The site on CheW from Salinarchaeum poses a mixed chemical problem. Its leucines, valines and isoleucines lie among lysine and arginine side chains and stretches of loop backbone. A binder has to cover the nonpolar surface without stranding the charges and hydrogen-bonding groups beside it.

Target sequence: MGDPGGAGASGIDVLPLHVGEGTYAVKLDRVATVLRTGVLDDVEHGTVIDLAEHTIEIAAAATLLGERSTEESAVVVFHGKGTNGHVPGWLVTDVGDPTAIEEVKPTVGSIRHVRGKVLLDDESVVLVDPIRIHRQ

Starting minibinder, 75 residues: MRTVTFEVDGHEFTLTVSPIFIELEGKDNDGEMFFILADPENEKAFLEQVIPYAEKIGVDKEELKKIVEKIIKEN

Folding the sequences together gives this model.
């Protein structure tokens, strides 16, 4: 068995995103699915792809976050709507394992692109709002 | 993304400026890491928090704020 039910109401689950040399986090409940780039030929920043019942607009996370571009291995598809009303997809270097965190350390001022900082295995990383960043 | 490390009164700070955040990192008097993190549009609120932090650790608050402002405004 894992953890008792109901006791984790104060925690959240995040998906670590590796973007270039940086590590970021998104709330897991914002992630619809993860696609490996090996099955998605010729995708790059600005590509629009149709998969099943969804149209996905692809953005390179490195471009959006100001990181150096590296060879991407995955597209993280989010719930919500991007710039053209399609489903946002982020090309990332890699994804980590879903991780439960205890606390989000807050930002100063109102929440826009960043939601705070979280501790992942003794590494402090920025928790971001992918929809707001994608739409910018 | 731009990361700049600098000193004020013997204390080391690291400022990161990116399209989506501004962050100042350093240590408190117990040697533990601290940070001030804000969205770029909240620069004023970010800079307002530099002052009480500088006062708490005993560094020149006007010098720290001035250096941070200078780095943020550079291209």
């Amino acid at each position: 068995m894992g953890d008792p039910g109901g006791a984790g109401a104060s925690g959240i689950d995040v998906l670590p995103l590796h973007v270039g040399e940086g590590t970021y986090a998104v709330k897991l409940d914002r992630v619809a699915t993860v696609l490996r780039t090996g099955v998605l030929d010729d995708v790059e920043h600005g590509t629009v792809i149709d998969l099943a019942e969804h149209t996905i607009e692809i953005a390179a996370a490195a471009t959006l976050l100001g990181e150096r571009s590296t060879e991407e291995s995955a597209v993280v598809v989010f719930h919500g709507k991007g710039t053209n009303g399609h489903v946002p997809g982020w090309l990332v270097t890699d994804v980590g394992d879903p991780t439960a965190i205890e606390e989000v350390k807050p930002t100063v001022g109102s929440i826009r692109h960043v939601r705070g900082k979280v501790l992942l295995d003794d590494e402090s990383v920025v928790l971001v709002d992918p929809i707001r960043i994608h739409r910018q | 993304m731009r990361t700049v490390t600098f000193e004020v009164d013997g204390h080391e700070f690291t400022l990161t400026v990116s399209p989506i955040f501004i962050e100042l990192e350093g240590k408190d008097n117990d040697g533990e890491m601290f940070f001030i993190l804000a969205d770029p549009e909240n620069e004023k609120a970010f800079l307002e928090q530099v002052i009480p932090y500088a006062e708490k650790i005993g560094v020149d608050k006007e010098e720290l704020k001035k250096i941070v402002e200078k780095i943020i405004k550079e291209n």

Every structure and binding effect described here is computed, and none is measured. All mutations are in the binder, each pair made on the best design so far.

## Candidate 1

Changing phenylalanine 35 to threonine and aspartate 39 to glutamate is expected to lower affinity for the target. On the binder's fourth strand, Thr35 gains a backbone hydrogen bond with target Val108 but loses the ring's packing against Lys105 and Lys117. In the following loop, Glu39 trades hydrogen bonds with target His113 for a hydrogen bond and salt bridge with Arg112. The starting design stays.

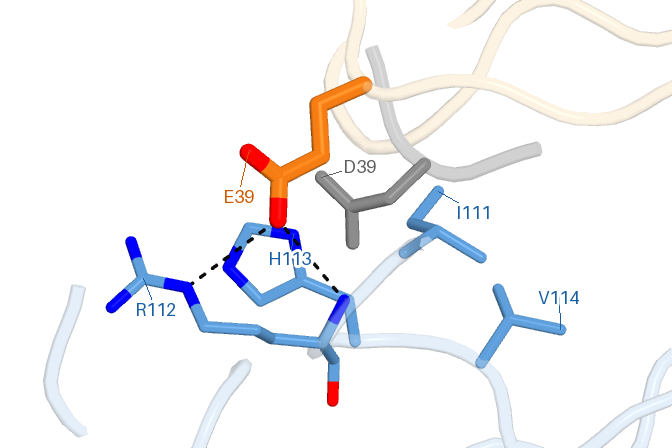
Aspartate 39 to glutamate beside target Arg112 and His113, with the old side chain gray, the new one orange and target residues blue. Dashes in these pictures mark polar contacts in a single prediction; the text follows the consensus of the predictions, so the two can differ.

## Candidate 2

The phenylalanine 35 to tyrosine and leucine 37 to methionine substitutions enhance predicted affinity. Tyr35 keeps both target lysines, adds Thr107 and a backbone bond with Val108, and hydrogen-bonds to Ser124. On the same strand, flexible Met37 reaches target Ile111 and Val114. These gains may outweigh the lost salt bridge from binder Glu25 to target Lys117. Both mutations carry forward.

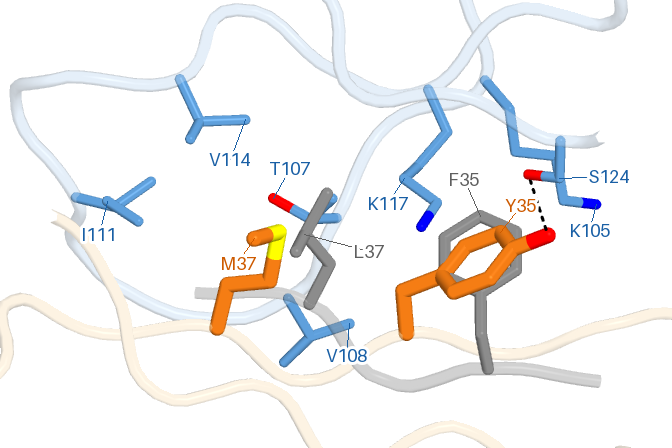
Phenylalanine 35 to tyrosine and leucine 37 to methionine, with target Thr107, Ile111, Val114 and Ser124.

## Candidate 3

The variant with tyrosine 35 to phenylalanine and methionine 37 to tyrosine shows impaired binding in the prediction. Phe35 lacks the hydroxyl for target Ser124 and also leaves Lys105 and Thr107. Tyr37 touches the same residues as methionine, though its bulk may displace the neighboring ring. Neither is kept.

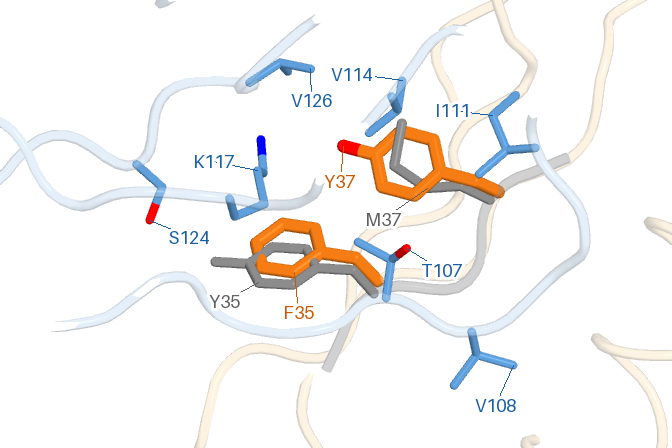
Tyrosine 35 to phenylalanine and methionine 37 to tyrosine, with target Thr107, Val114 and Ser124.

## Candidate 4

The computed affinity conferred by alanine 38 to tyrosine and aspartate 39 to asparagine trails that of the best design so far. Tyr38 adds packing against target Gly109 and Ser110. Neutral Asn39 still bonds to the backbone of target Arg112 but forfeits the salt bridge, which may cost more than the ring supplies.

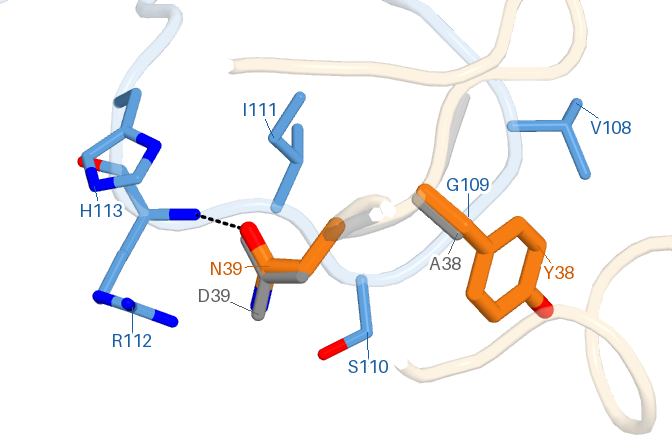
Alanine 38 to tyrosine and aspartate 39 to asparagine, with target Gly109, Ser110 and Arg112.

## Candidate 5

Once phenylalanine 34 to glutamate and tyrosine 35 to leucine are made, the binder is predicted to grip far more loosely than the best design so far. Glu34 abandons target Val108, and binder residues 35 and 37 both lose their backbone bonds to it. Removing both rings seems to unseat the strand.

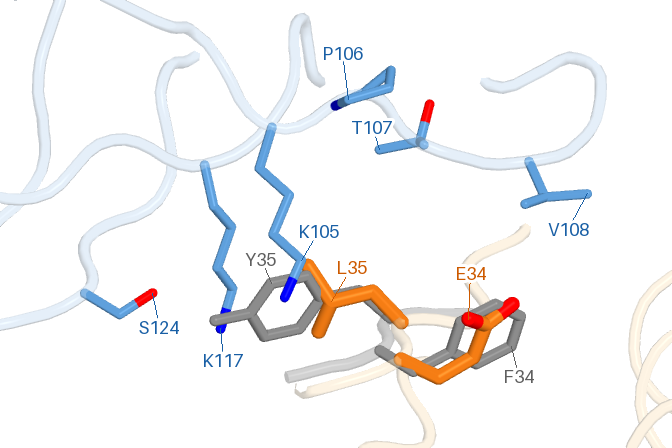
Phenylalanine 34 to glutamate and tyrosine 35 to leucine, with target Lys105, Val108 and Lys117.

## Candidate 6

The expected effect of methionine 1 to proline with proline 40 to lysine is detrimental. Pro1 still lies against target Glu67 but loses the backbone bond with Gly66, while Lys40 finds no lasting partner from its loop. Binder Ile20 also loses its backbone bond to target His113, suggesting a wider shift.

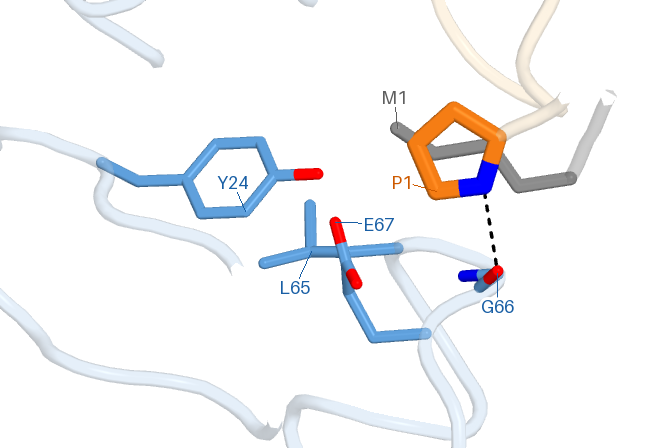
Methionine 1 to proline, with target Leu65, Gly66 and Glu67.

## Candidate 7

Changing methionine 1 to proline and tyrosine 35 to phenylalanine is expected to raise affinity. Pro1 rests against target Gly66 and Glu67, and Phe35 preserves tyrosine's packing and backbone bond. Hydrogen bonds to target Gly66 and Ser124 disappear, so the contacts do not readily explain the gain. This becomes the best design so far.

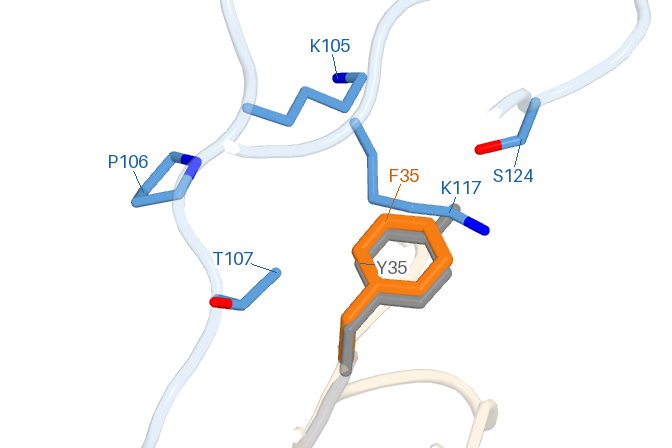
Tyrosine 35 to phenylalanine, with target Lys105, Thr107, Lys117 and Ser124.

## Candidate 8

The phenylalanine 21 to isoleucine and glutamate 32 to aspartate substitutions sharply reduce modelled affinity. From the third strand, Phe21 spans target Ile111, Val114 and Val126, whereas Ile21 reaches only Val114. Glu32 merely grazes target Lys105 before it is shortened, so lost nonpolar coverage is the likelier cause.

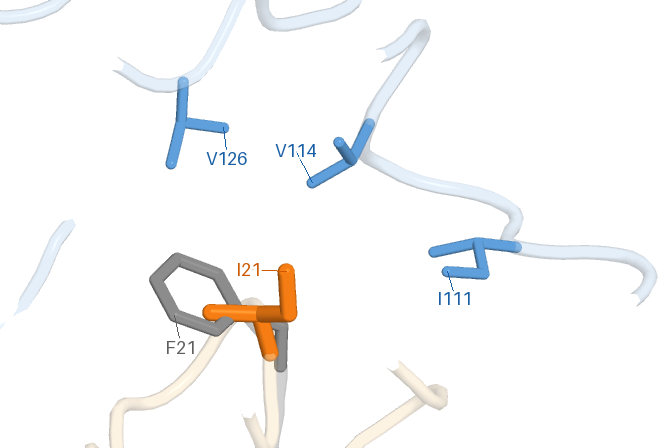
Phenylalanine 21 to isoleucine, with target Ile111, Val114 and Val126.

## Candidate 9

For the isoleucine 20 to phenylalanine and aspartate 39 to glycine variant, predicted binding is severely impaired. The mutations replace loop residues that fit against target Leu65, His113 and Ile133 and pair with Arg112. The variant cannot be placed reliably, so its contacts are unknown.

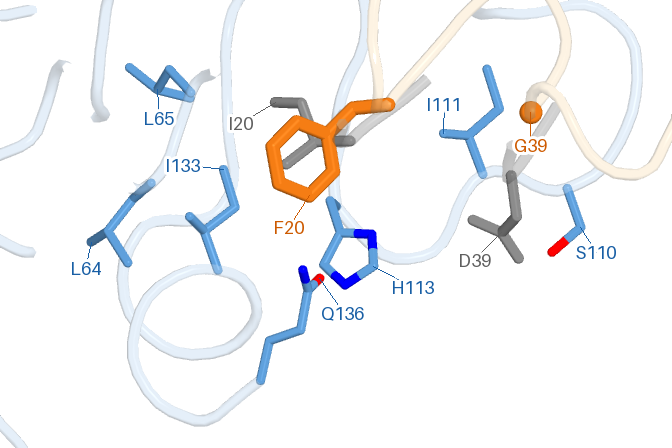
Isoleucine 20 to phenylalanine and aspartate 39 to glycine, with target Leu65, His113 and Ile133.

## Candidate 10

The affinity expected from glutamate 23 to tyrosine and aspartate 39 to asparagine falls far below that of the best design so far. No trustworthy arrangement of the complex emerges. The original acids pair with target Lys117 and Arg112, respectively, so lost charge complementarity is a plausible reason.

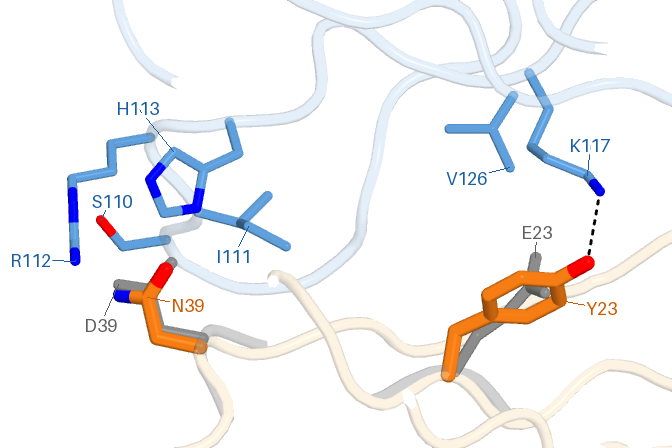
Glutamate 23 to tyrosine and aspartate 39 to asparagine, with target Arg112 and Lys117.

## Candidate 11

With isoleucine 20 to leucine and glutamate 23 to glutamine, the modelled grip is much looser. Leu20, branched differently, misses target Leu65, and Gln23 offers target Lys117 a hydrogen bond in place of a salt bridge. Binder Phe21 and Asp39 also shed contacts, despite how conservative both mutations look.

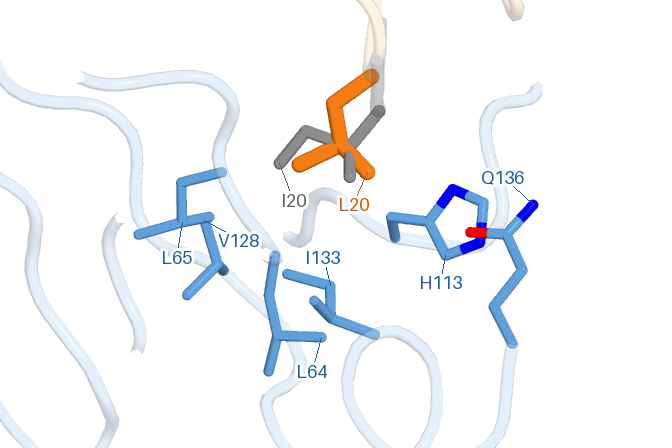
Isoleucine 20 to leucine, with target Leu65, His113 and Ile133.

## Candidate 12

The computed effect of phenylalanine 35 to aspartate with methionine 37 to glutamine is strongly detrimental. Asp35 forms a salt bridge with target Lys117, and Gln37 hydrogen-bonds to Thr107, but the ring's packing and methionine's contact with Val114 vanish. The new polar bonds probably cannot repay that loss and the cost of shedding water.

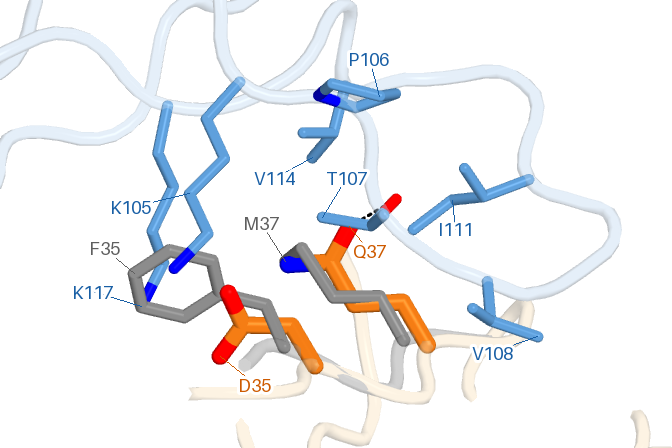
Phenylalanine 35 to aspartate and methionine 37 to glutamine, with target Thr107, Val114 and Lys117.

## Candidate 13

Changing methionine 37 to tyrosine and aspartate 39 to proline is expected to lower affinity. Tyr37 extends to target Val126, but Pro39 cannot replace aspartate's bonds to Arg112. Binder Glu41 loses its salt bridge to that arginine too, so the added packing may be outweighed.

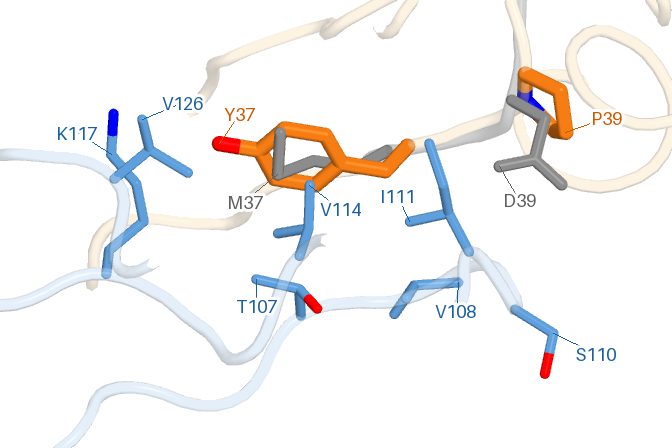
Methionine 37 to tyrosine and aspartate 39 to proline, with target Ile111, Val114 and Val126.

## Candidate 14

The isoleucine 20 to tyrosine and isoleucine 36 to valine substitutions greatly reduce predicted affinity. Tyr20 adds hydrogen bonds to target Gln136 and the Leu64 backbone, while residue 36 only brushes Val108 either way. Binder Pro19, Phe34 and Phe35 each lose some packing, perhaps because the larger ring shifts the binder.

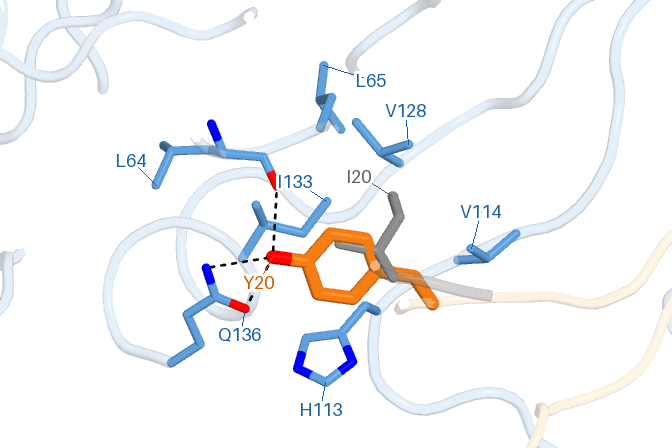
Isoleucine 20 to tyrosine, with target Leu64, Leu65, Ile133 and Gln136.

## Candidate 15

For the phenylalanine 35 to tyrosine and glutamine 49 to glutamate variant, modelled binding is improved. The restored hydroxyl bonds to target Ser124 with the ring's packing intact. On the binder's helix, Glu49 contacts target Gly109 as well as Val108. Either may contribute, and both carry forward.

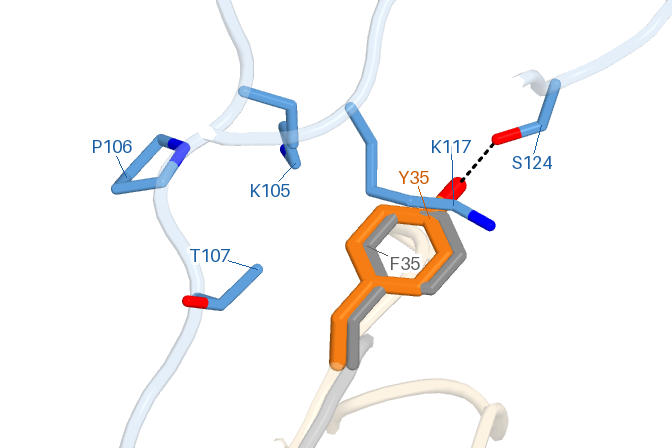
Phenylalanine 35 to tyrosine, with target Lys105, Lys117 and Ser124.

## Candidate 16

The predicted affinity conferred by phenylalanine 34 to valine and methionine 37 to phenylalanine roughly equals that of the best design so far. Val34 largely withdraws from target Val108, but binder Ile36 now lies against it, and Phe37 adds target Lys117 to methionine's contacts. The changes may cancel, and neither is kept.

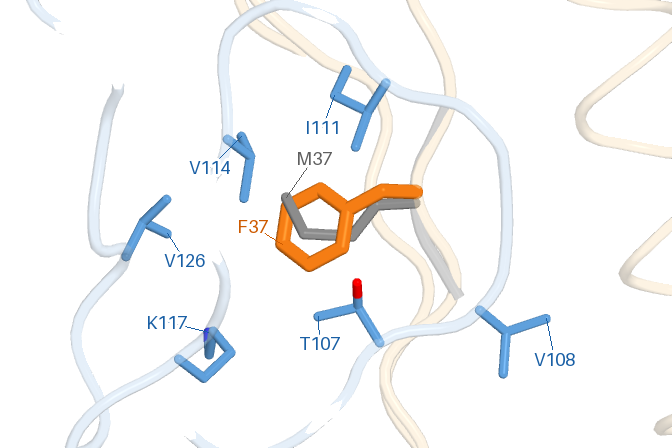
Methionine 37 to phenylalanine, with target Ile111, Val114 and Lys117.

## Candidate 17

Once glutamate 23 to methionine and methionine 37 to tyrosine are made, the binder is expected to hold the target far more loosely. Met23 touches target Lys117 but cannot pair with its charge. Tyr37 gains no partners that might compensate, and binder Tyr35 slips off target Thr107.

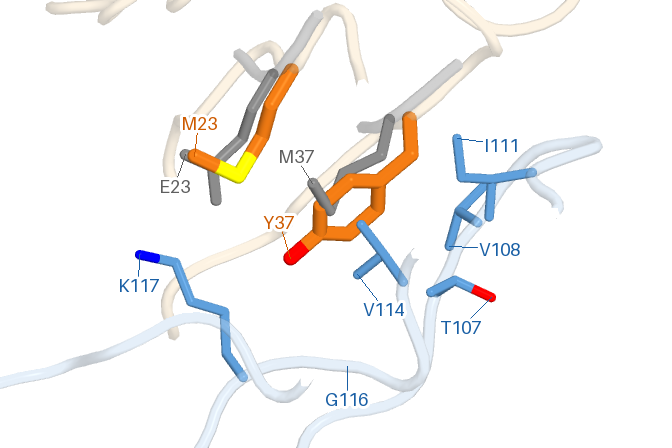
Glutamate 23 to methionine and methionine 37 to tyrosine, with target Thr107, Val114 and Lys117.

## Candidate 18

The predicted effect of isoleucine 36 to aspartate with glutamate 41 to proline is highly detrimental. Without a dependable pose, any explanation is tentative. Proline removes an acid that pairs with target Arg112. Ile36 scarcely meets the target, so a charge there may instead disturb the binder's own fold.

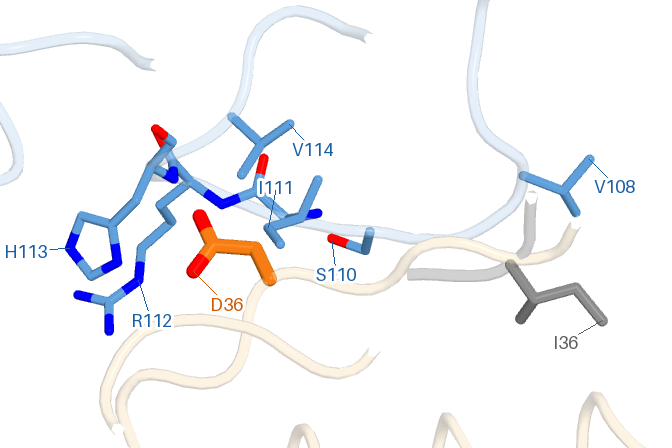
Isoleucine 36 to aspartate, laid onto the earlier design's pose, with target Val108, Ile111 and Arg112.

## The resulting design

Candidate 15 is the best overall, with a confidently modelled interface and far better predicted binding than the start. It carries methionine 1 to proline, phenylalanine 35 to tyrosine, leucine 37 to methionine and glutamine 49 to glutamate.

Final sequence: PRTVTFEVDGHEFTLTVSPIFIELEGKDNDGEMFYIMADPENEKAFLEEVIPYAEKIGVDKEELKKIVEKIIKEN

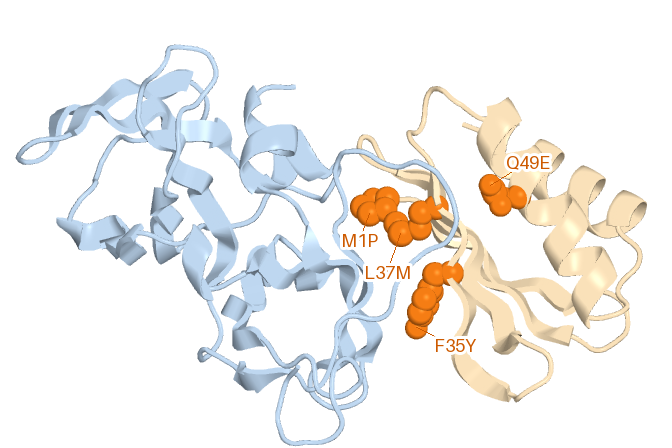
The final complex, with the target pale blue, the binder pale orange and side chains that differ from the start as orange spheres.

## What this target wants

The predictions favor a binder strand whose residues 35 and 37 make backbone hydrogen bonds with target Val108. Position 35 suits an aromatic ring against target Lys105, Thr107 and Lys117, and both tyrosine and phenylalanine appear in improved designs. Position 37 suits methionine, or possibly phenylalanine, over target Ile111 and Val114. Binder Ile20 and Phe21 cover the adjoining nonpolar surface, while Pro1, Phe34 and Glu49 add packing.

Around this core, the predictions favor acids: binder Glu23 for target Lys117, and binder Asp39 and Glu41 for target Arg112. They disfavor removing those acids, reshaping Ile20, shrinking Phe21, placing tyrosine at 37, or putting small or charged side chains at 35, even when new contacts appear. Because the mutations come in pairs, each single-position preference remains an inference.